Engineer: The target is an ABM domain-containing protein from Actinomycetes, with this sequence: MTNSTSAAVPNTPVVPDVDVPVTVINTMSVPAAQRDLFLQRWRDSAQYMAAAPGFRRTRMFQAVGEAAEAVFVNVGDWDSGTSLRNALGTPEWRELTLRIQNDLDLTARPMIYHLALELAPGDVLSR

The starting design is a 65-residue helical minibinder: SDAQEELFLAIWEMQNFLSDMARLITFERKKKIVSEIARLLEAEDYDRVYEYMRRVREEILREAQ

Backbone model:
């Protein structure tokens, strides 16, 4: 278990190399004093992702009511797990994320998802 | 290349591990680890990047027991 992209130990998800859509949901926090710097650095990372092949969109949500920590959830949609891997596996992404890690006291836990259920107004679930 | 892509993916996974362990390791220790990865990568010592990440991950996990 010394050098594993699987990170089969449960703390770190592996981005699947699959030709189907994936969603990254990343729960993050920084000390409240670092909120503005976090958002500034994240904008640089989001701009990189927006130019990457297969990127669909990203939305950043900030939790209401937090005083000591600023808490965020980022929801990023990609055409495929392969396209996400291609974007993450670059020196440019590395530079952006290492800068975030060096400048900010960040707690982060990204996970990778497939859409399992979606319902909008007027929809009727089959079965 | 596939090998280069795998290296950068491994670095991203290590950074996520460090961020997940933020309650167990100090900010200063995390910065030191991140800086050493960057130094080894700039020196293009890719085998040392993998070895360093492996050793640090094992060290942190042992401390978390």
């Amino acid at each position: 278990m010394t050098n594993s992209t699987s990170a089969a130990v449960p703390n770190t998800p592996v981005v699947p190399d699959v030709d189907v859509p994936v969603t990254v949901i990343n729960t993050m926090s920084v000390p409240a004093a670092q909120r503005d710097l976090f958002l500034q650095r994240w904008r640089d990372s989001a701009q990189y992702m927006a130019a990457a092949p297969g990127f669909r969109r990203t939305r950043m949500f900030q939790a209401v009511g937090e005083a000591a920590e600023a808490v965020f959830v980022n929801v990023g949609d990609w055409d495929s797990g392969t396209s996400l891997r291609n974007a993450l596996g670059t020196p440019e992404w590395r530079e952006l994320t290492l800068r975030i890690q060096n400048d900010l006291d960040l707690t982060a836990r990204p996970m990778i998802y497939h859409l399992a259920l979606e319902l909008a107004p007027g929809d009727v679930l089959s079965r | 290349s596939d090998a280069q892509e795998e290296l950068f993916l491994a670095i991203w996974e290590m950074q996520n591990f460090l961020s997940d362990m933020a309650r167990l390791i100090t900010f200063e220790r995390k910065k030191k680890i991140v800086s050493e990865i960057a130094r080894l990568l700039e020196a293009e010592d890719y085998d040392r990047v993998y070895e360093y990440m492996r050793r640090v991950r094992e060290e942190i996990l042992r401390e978390a027991q």

Where does it sit?

Analyst: Its first two helices cover the target's helical stretch from Leu84 to Asp103, the following loop, and the strand from Thr107 to Ile112. All structures and binding effects here are computed, not measured.

Engineer: The first trial is Glu5→Asp, in binder helix 1. Glu5 hydrogen-bonds to the backbone of target Asn86. How does the variant bind compared with the parent sequence, our best design so far?

Analyst: It is predicted to bind far more weakly, with no reliable placement on the target. The shorter side chain may not reach its partner.

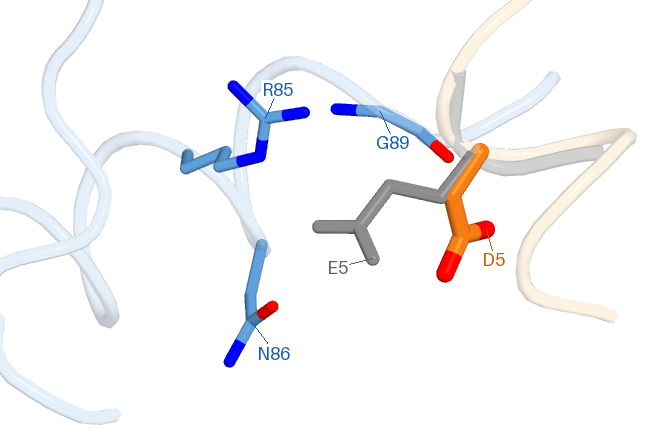
Glu5→Asp, with the old side chain gray, the new one orange, and target Arg85, Asn86 and Gly89 blue. Each close-up shows one of several predicted models, with close polar atoms joined by dashes; some don't hold up in repeat predictions, and the text doesn't count them.

Engineer: Asn16, also in helix 1, rests against target Pro110. Is Asn16→Tyr a downgrade?

Analyst: Yes, a large predicted downgrade, and the binding geometry becomes uncertain. Tyrosine may be too bulky for the space beside the target strand.

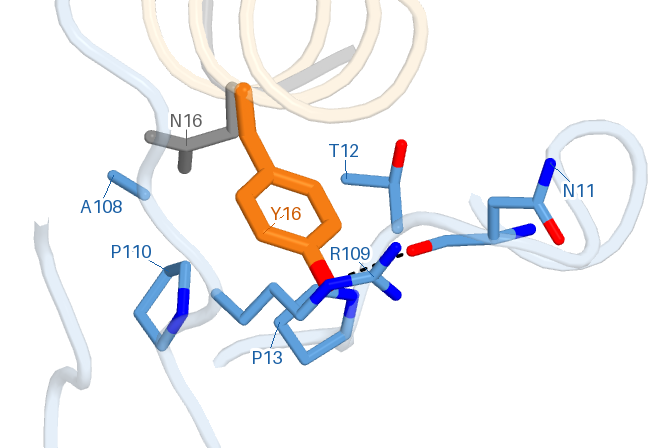
Asn16→Tyr, with target Thr12, Pro13, Arg109 and Pro110.

Engineer: Binder Gln15 hydrogen-bonds to target Thr97 and touches Leu98 and Gln101. Does Gln15→Asn make a better or a worse binder?

Analyst: A worse one in the prediction, without a dependable bound structure. Asparagine keeps the amide but is one carbon shorter, perhaps leaving Thr97 out of reach.

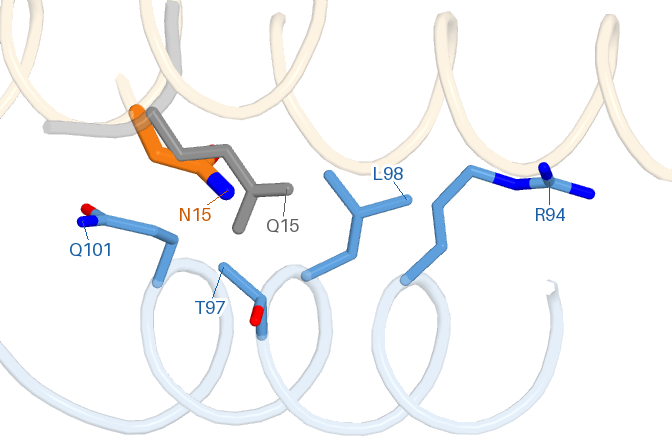
Gln15→Asn, with target Thr97, Leu98 and Gln101.

Engineer: In helix 2, Lys30 forms a salt bridge with target Asp105 and a hydrogen bond to the Leu106 backbone. Does Lys30→Gln tighten or loosen the modelled complex?

Analyst: It loosens the modelled complex greatly, leaving no trustworthy contacts to describe. Neutral, shorter glutamine cannot form a salt bridge, so this target loop probably favors a long, positive side chain.

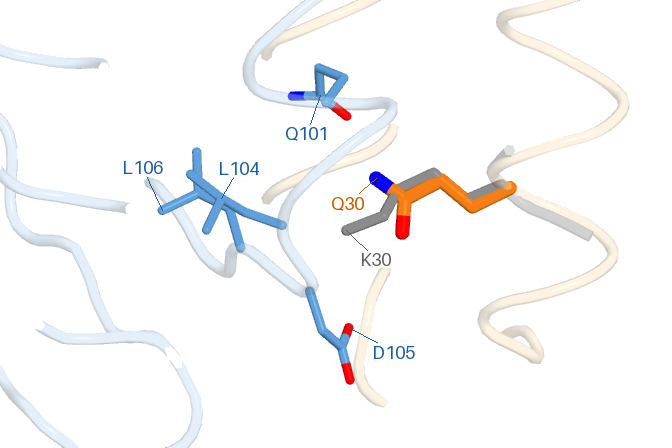
Lys30→Gln overlaid on the parent pose, with target Gln101, Asp105 and Leu106.

Engineer: Gln15→His replaces the amide that bonds to target Thr97. True or false: binding changes very little.

Analyst: False; predicted binding deteriorates sharply, and the binder's position is unresolved. Histidine can form hydrogen bonds, but its rigid ring may not reproduce glutamine's geometry.

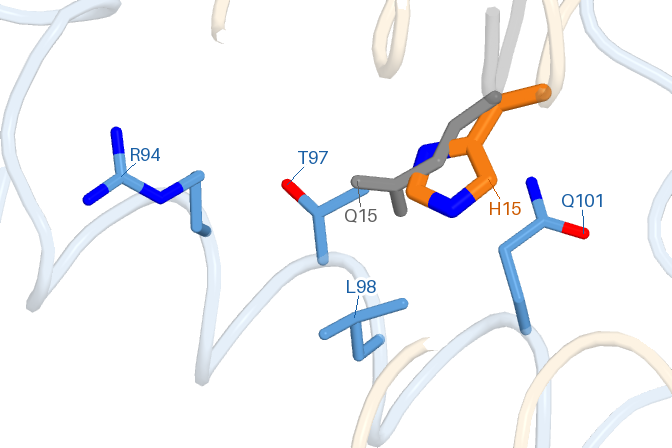
Gln15→His, with target Thr97, Leu98 and Gln101.

Engineer: Lys31 in helix 2 lies against target Asn102. How does the Lys31→Met variant bind?

Analyst: Much more weakly than the parent sequence, by prediction, with no convincing docked arrangement. Methionine may suit these polar surroundings poorly, though the original contact hardly explains so large a loss.

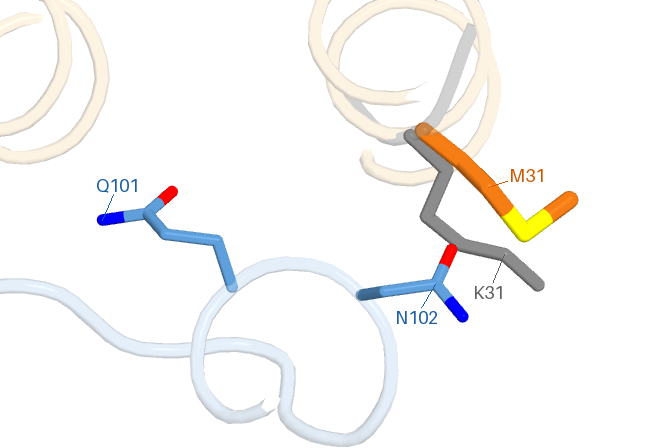
Lys31→Met overlaid on the parent pose, with target Gln101 and Asn102.

Engineer: The parent sequence is still the starting design, with Asn16 against target Pro110. Should Asn16→His count as a downgrade?

Analyst: No, it is a predicted upgrade and joins the parent sequence. His16 touches both Pro13 and Pro110 of the target, so its compact ring may fit where tyrosine's larger one does not.

The binder also shifts. Its Trp12 gains a hydrogen bond to the target's Pro13 backbone, and its Glu5 lets go of target Asn86 to take over the Arg85 salt bridge from binder Glu6. These rearrangements may contribute too.

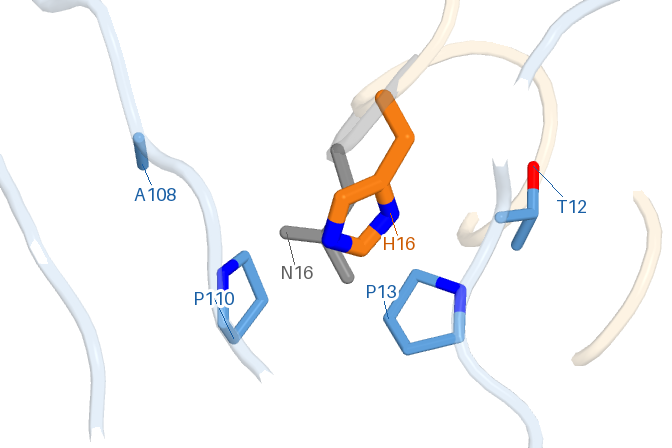
Asn16→His, with target Thr12, Pro13, Ala108 and Pro110.

Engineer: Ser19 in helix 1 hydrogen-bonds to the backbone of target Ala108. Is the binder better or worse with Ser19→Ala?

Analyst: Far worse, as computed, and no clear binding mode emerges. Alanine suits a helix but lacks the hydroxyl, which likely fastens this part of the binder to the target strand.

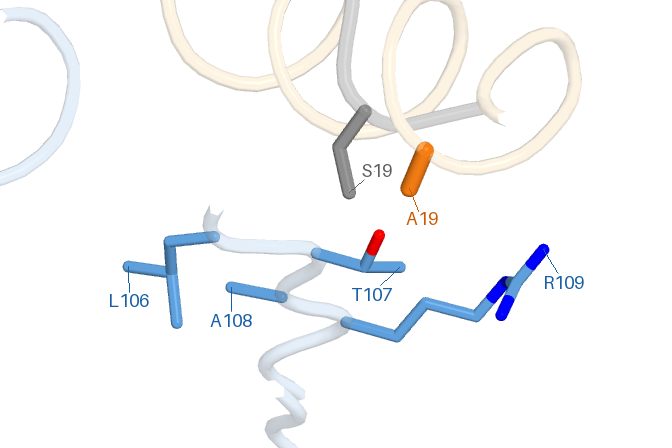
Ser19→Ala, with target Thr107, Ala108 and Arg109.

Engineer: Binder Gln15 now hydrogen-bonds to target Thr97 and Gln101 and touches Leu98. Does Gln15→Met tighten or loosen the complex?

Analyst: It loosens the modelled complex considerably. Methionine still contacts Leu98 and Gln101, but the hydrogen bonds disappear, as does the salt bridge from binder Lys30 to target Asp105. Together with the asparagine and histidine results, this suggests that both glutamine's reach and its amide matter in this pose.

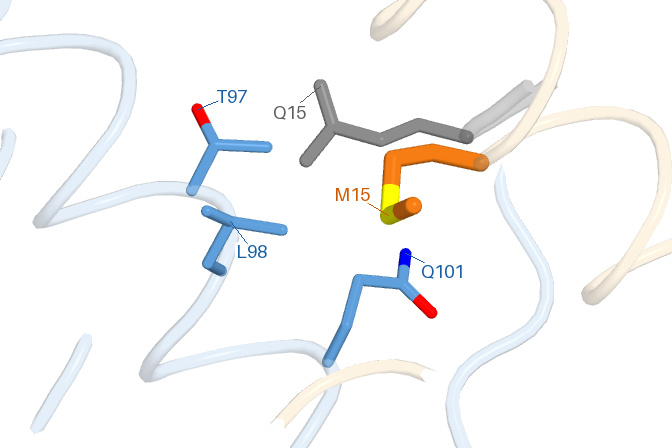
Gln15→Met, with target Thr97, Leu98 and Gln101.

Engineer: Asp2, at the start of helix 1, has no persistent target contact. True or false: Asp2→Glu changes binding very little.

Analyst: True, according to the prediction. Glutamate keeps the charge and likewise finds no lasting partner, which probably explains the tie. The parent sequence keeps Asp2.

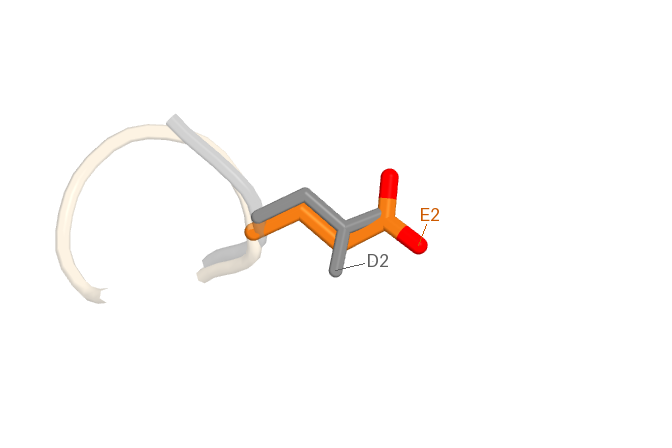
Asp2→Glu, with no target residue near enough to draw.

Engineer: Leu7 in helix 1 only grazes target Arg94. How does Leu7→Ile compare with the parent sequence?

Analyst: It is expected to bind far more weakly, and its placement is unreliable. So slight a contact does not explain that. Isoleucine branches next to the backbone and might disturb the helix or its packing.

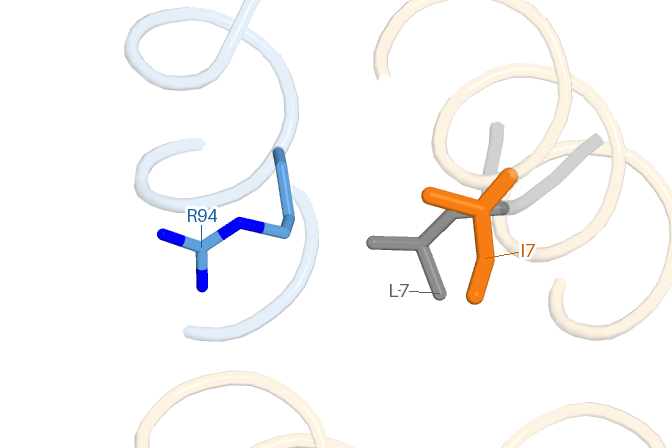
Leu7→Ile, with target Arg94.

Engineer: One helical turn along, Ile11 sits against target Arg94. Is Ile11→Leu a downgrade?

Analyst: No, a large predicted upgrade, carried forward alongside His16. Leu11 reaches target Trp93 as well as Arg94. Moving the branch away from the backbone plausibly improves the fit and favors the helix.

The binder resettles, with its Gln4 bonding to the target's Asn86 backbone and both Gln4 and Leu7 meeting target Gly89. It gives up the Glu5 salt bridge and the Trp12 hydrogen bond, so neither appears indispensable.

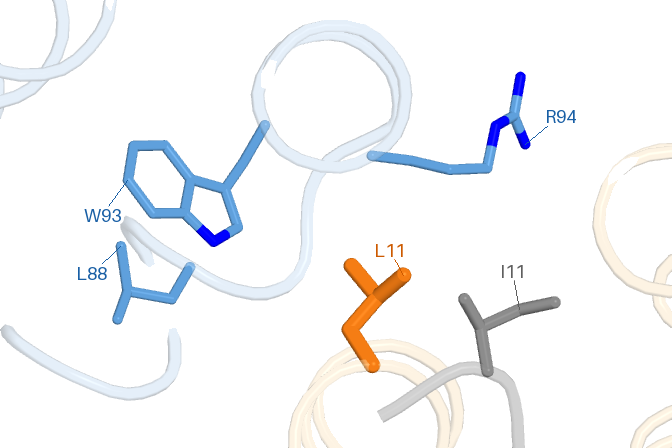
Ile11→Leu, with target Leu88, Trp93 and Arg94.

Engineer: Asp20 in helix 1 forms a salt bridge with target Arg109. Does Asp20→Glu give a better or a worse binder?

Analyst: Neither; predicted binding stays comparable, and Asp20 remains. Glu20 makes no stable target contact, while binder Glu13 picks up target Thr12. Either the bridge contributes little or other adjustments offset its loss.

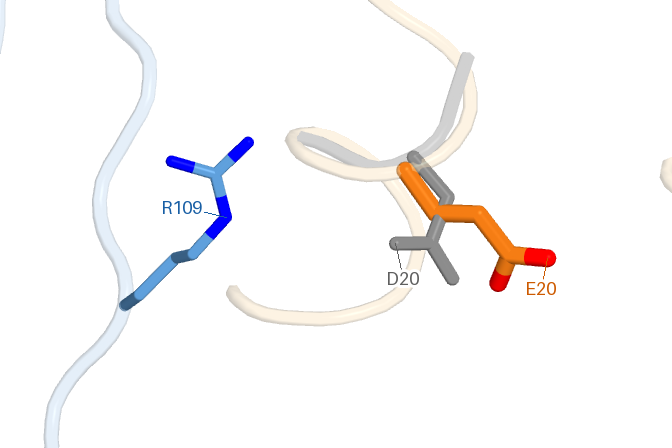
Asp20→Glu, with target Arg109.

Engineer: Glu58 in helix 3 has no consistent contact with the target. Does Glu58→Ser tighten or loosen the complex?

Analyst: Neither; modelled binding is essentially unchanged, so Glu58 stays. Serine does not engage the target steadily either, suggesting that this position lies outside the working interface.

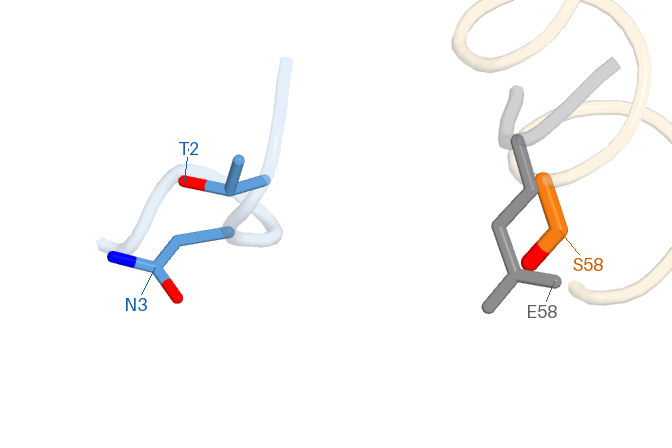
Glu58→Ser, with target Thr2 and Asn3.

Engineer: Met14 in helix 1 leans on target Leu98. True or false: Met14→Phe makes little difference to binding.

Analyst: False; computed binding deteriorates greatly. Phe14 holds no steady target contact, and the binder moves, pulling its Gln4 and Leu7 off target Gly89. A rigid ring probably cannot fit where flexible methionine does.

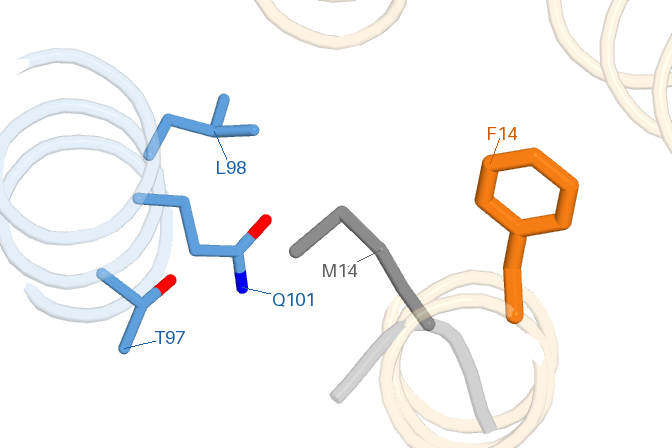
Met14→Phe, with target Thr97, Leu98 and Gln101.

Engineer: Binder Glu5 now rests against target Arg85. How does the Glu5→Arg variant bind?

Analyst: It is predicted to bind much more weakly than the parent sequence. Arg5 still touches Arg85, bringing two positive charges together, and the binder shifts, losing the Gln4 and Leu7 contacts with target Gly89. Repulsion is a likely cause, while the aspartate result suggests that length matters as well as charge.

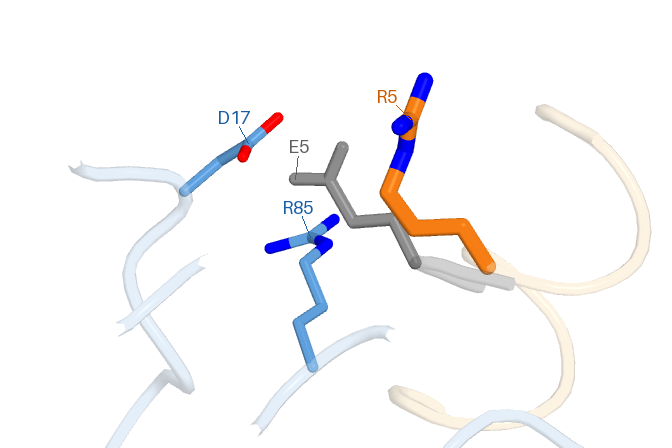
Glu5→Arg, with target Asp17 and Arg85.

Engineer: Which design is best overall?

Analyst: Ile11→Leu/Asn16→His, which has a confidently modelled interface and is predicted to bind far better than the start: SDAQEELFLALWEMQHFLSDMARLITFERKKKIVSEIARLLEAEDYDRVYEYMRRVREEILREAQ

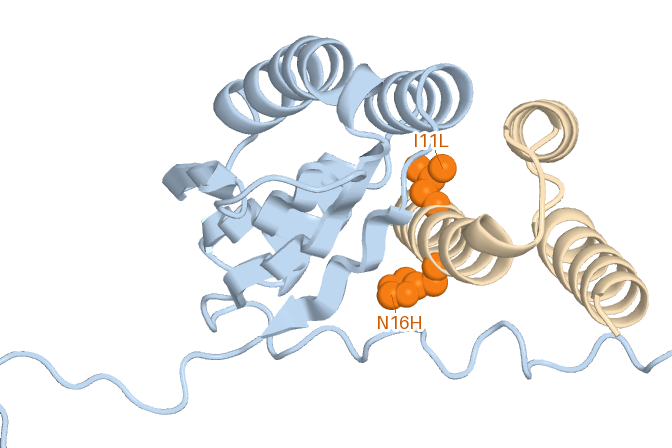
The final complex, with the target pale blue, the binder pale orange, and the Ile11→Leu/Asn16→His side chains as orange spheres.

Engineer: What does this target want from a binder?

Analyst: The predictions favor an interface carried mainly by helix 1, with closely fitted side chains. Against the target's helical stretch, that means leucine at binder positions 7 and 11, covering Gly89 to Arg94, and flexible Met14 beside target Leu98. Along the target strand, they favor the compact ring of His16 at Pro110 and the hydroxyl of Ser19 at the Ala108 backbone. Binder Phe8, Trp12 and Phe27 add aromatic contacts, though no trial tests them.

They also favor Glu5 near target Arg85, and the long, positive Lys30 and Lys31 of helix 2 around target Gln101 to Leu104. Binder Gln15 outperforms each replacement tried, although in the final pose it lies against target Pro110, so its role may have changed.

The substitutions to avoid, on these predictions, are isoleucine at 7 or 11, bulky rings at 14 or 16, a shorter or positive side chain at 5, and loss of the hydroxyl at 19 or the lysine at 30 or 31. Those tried at 2, 20 and 58 are tolerated but bring no predicted gain.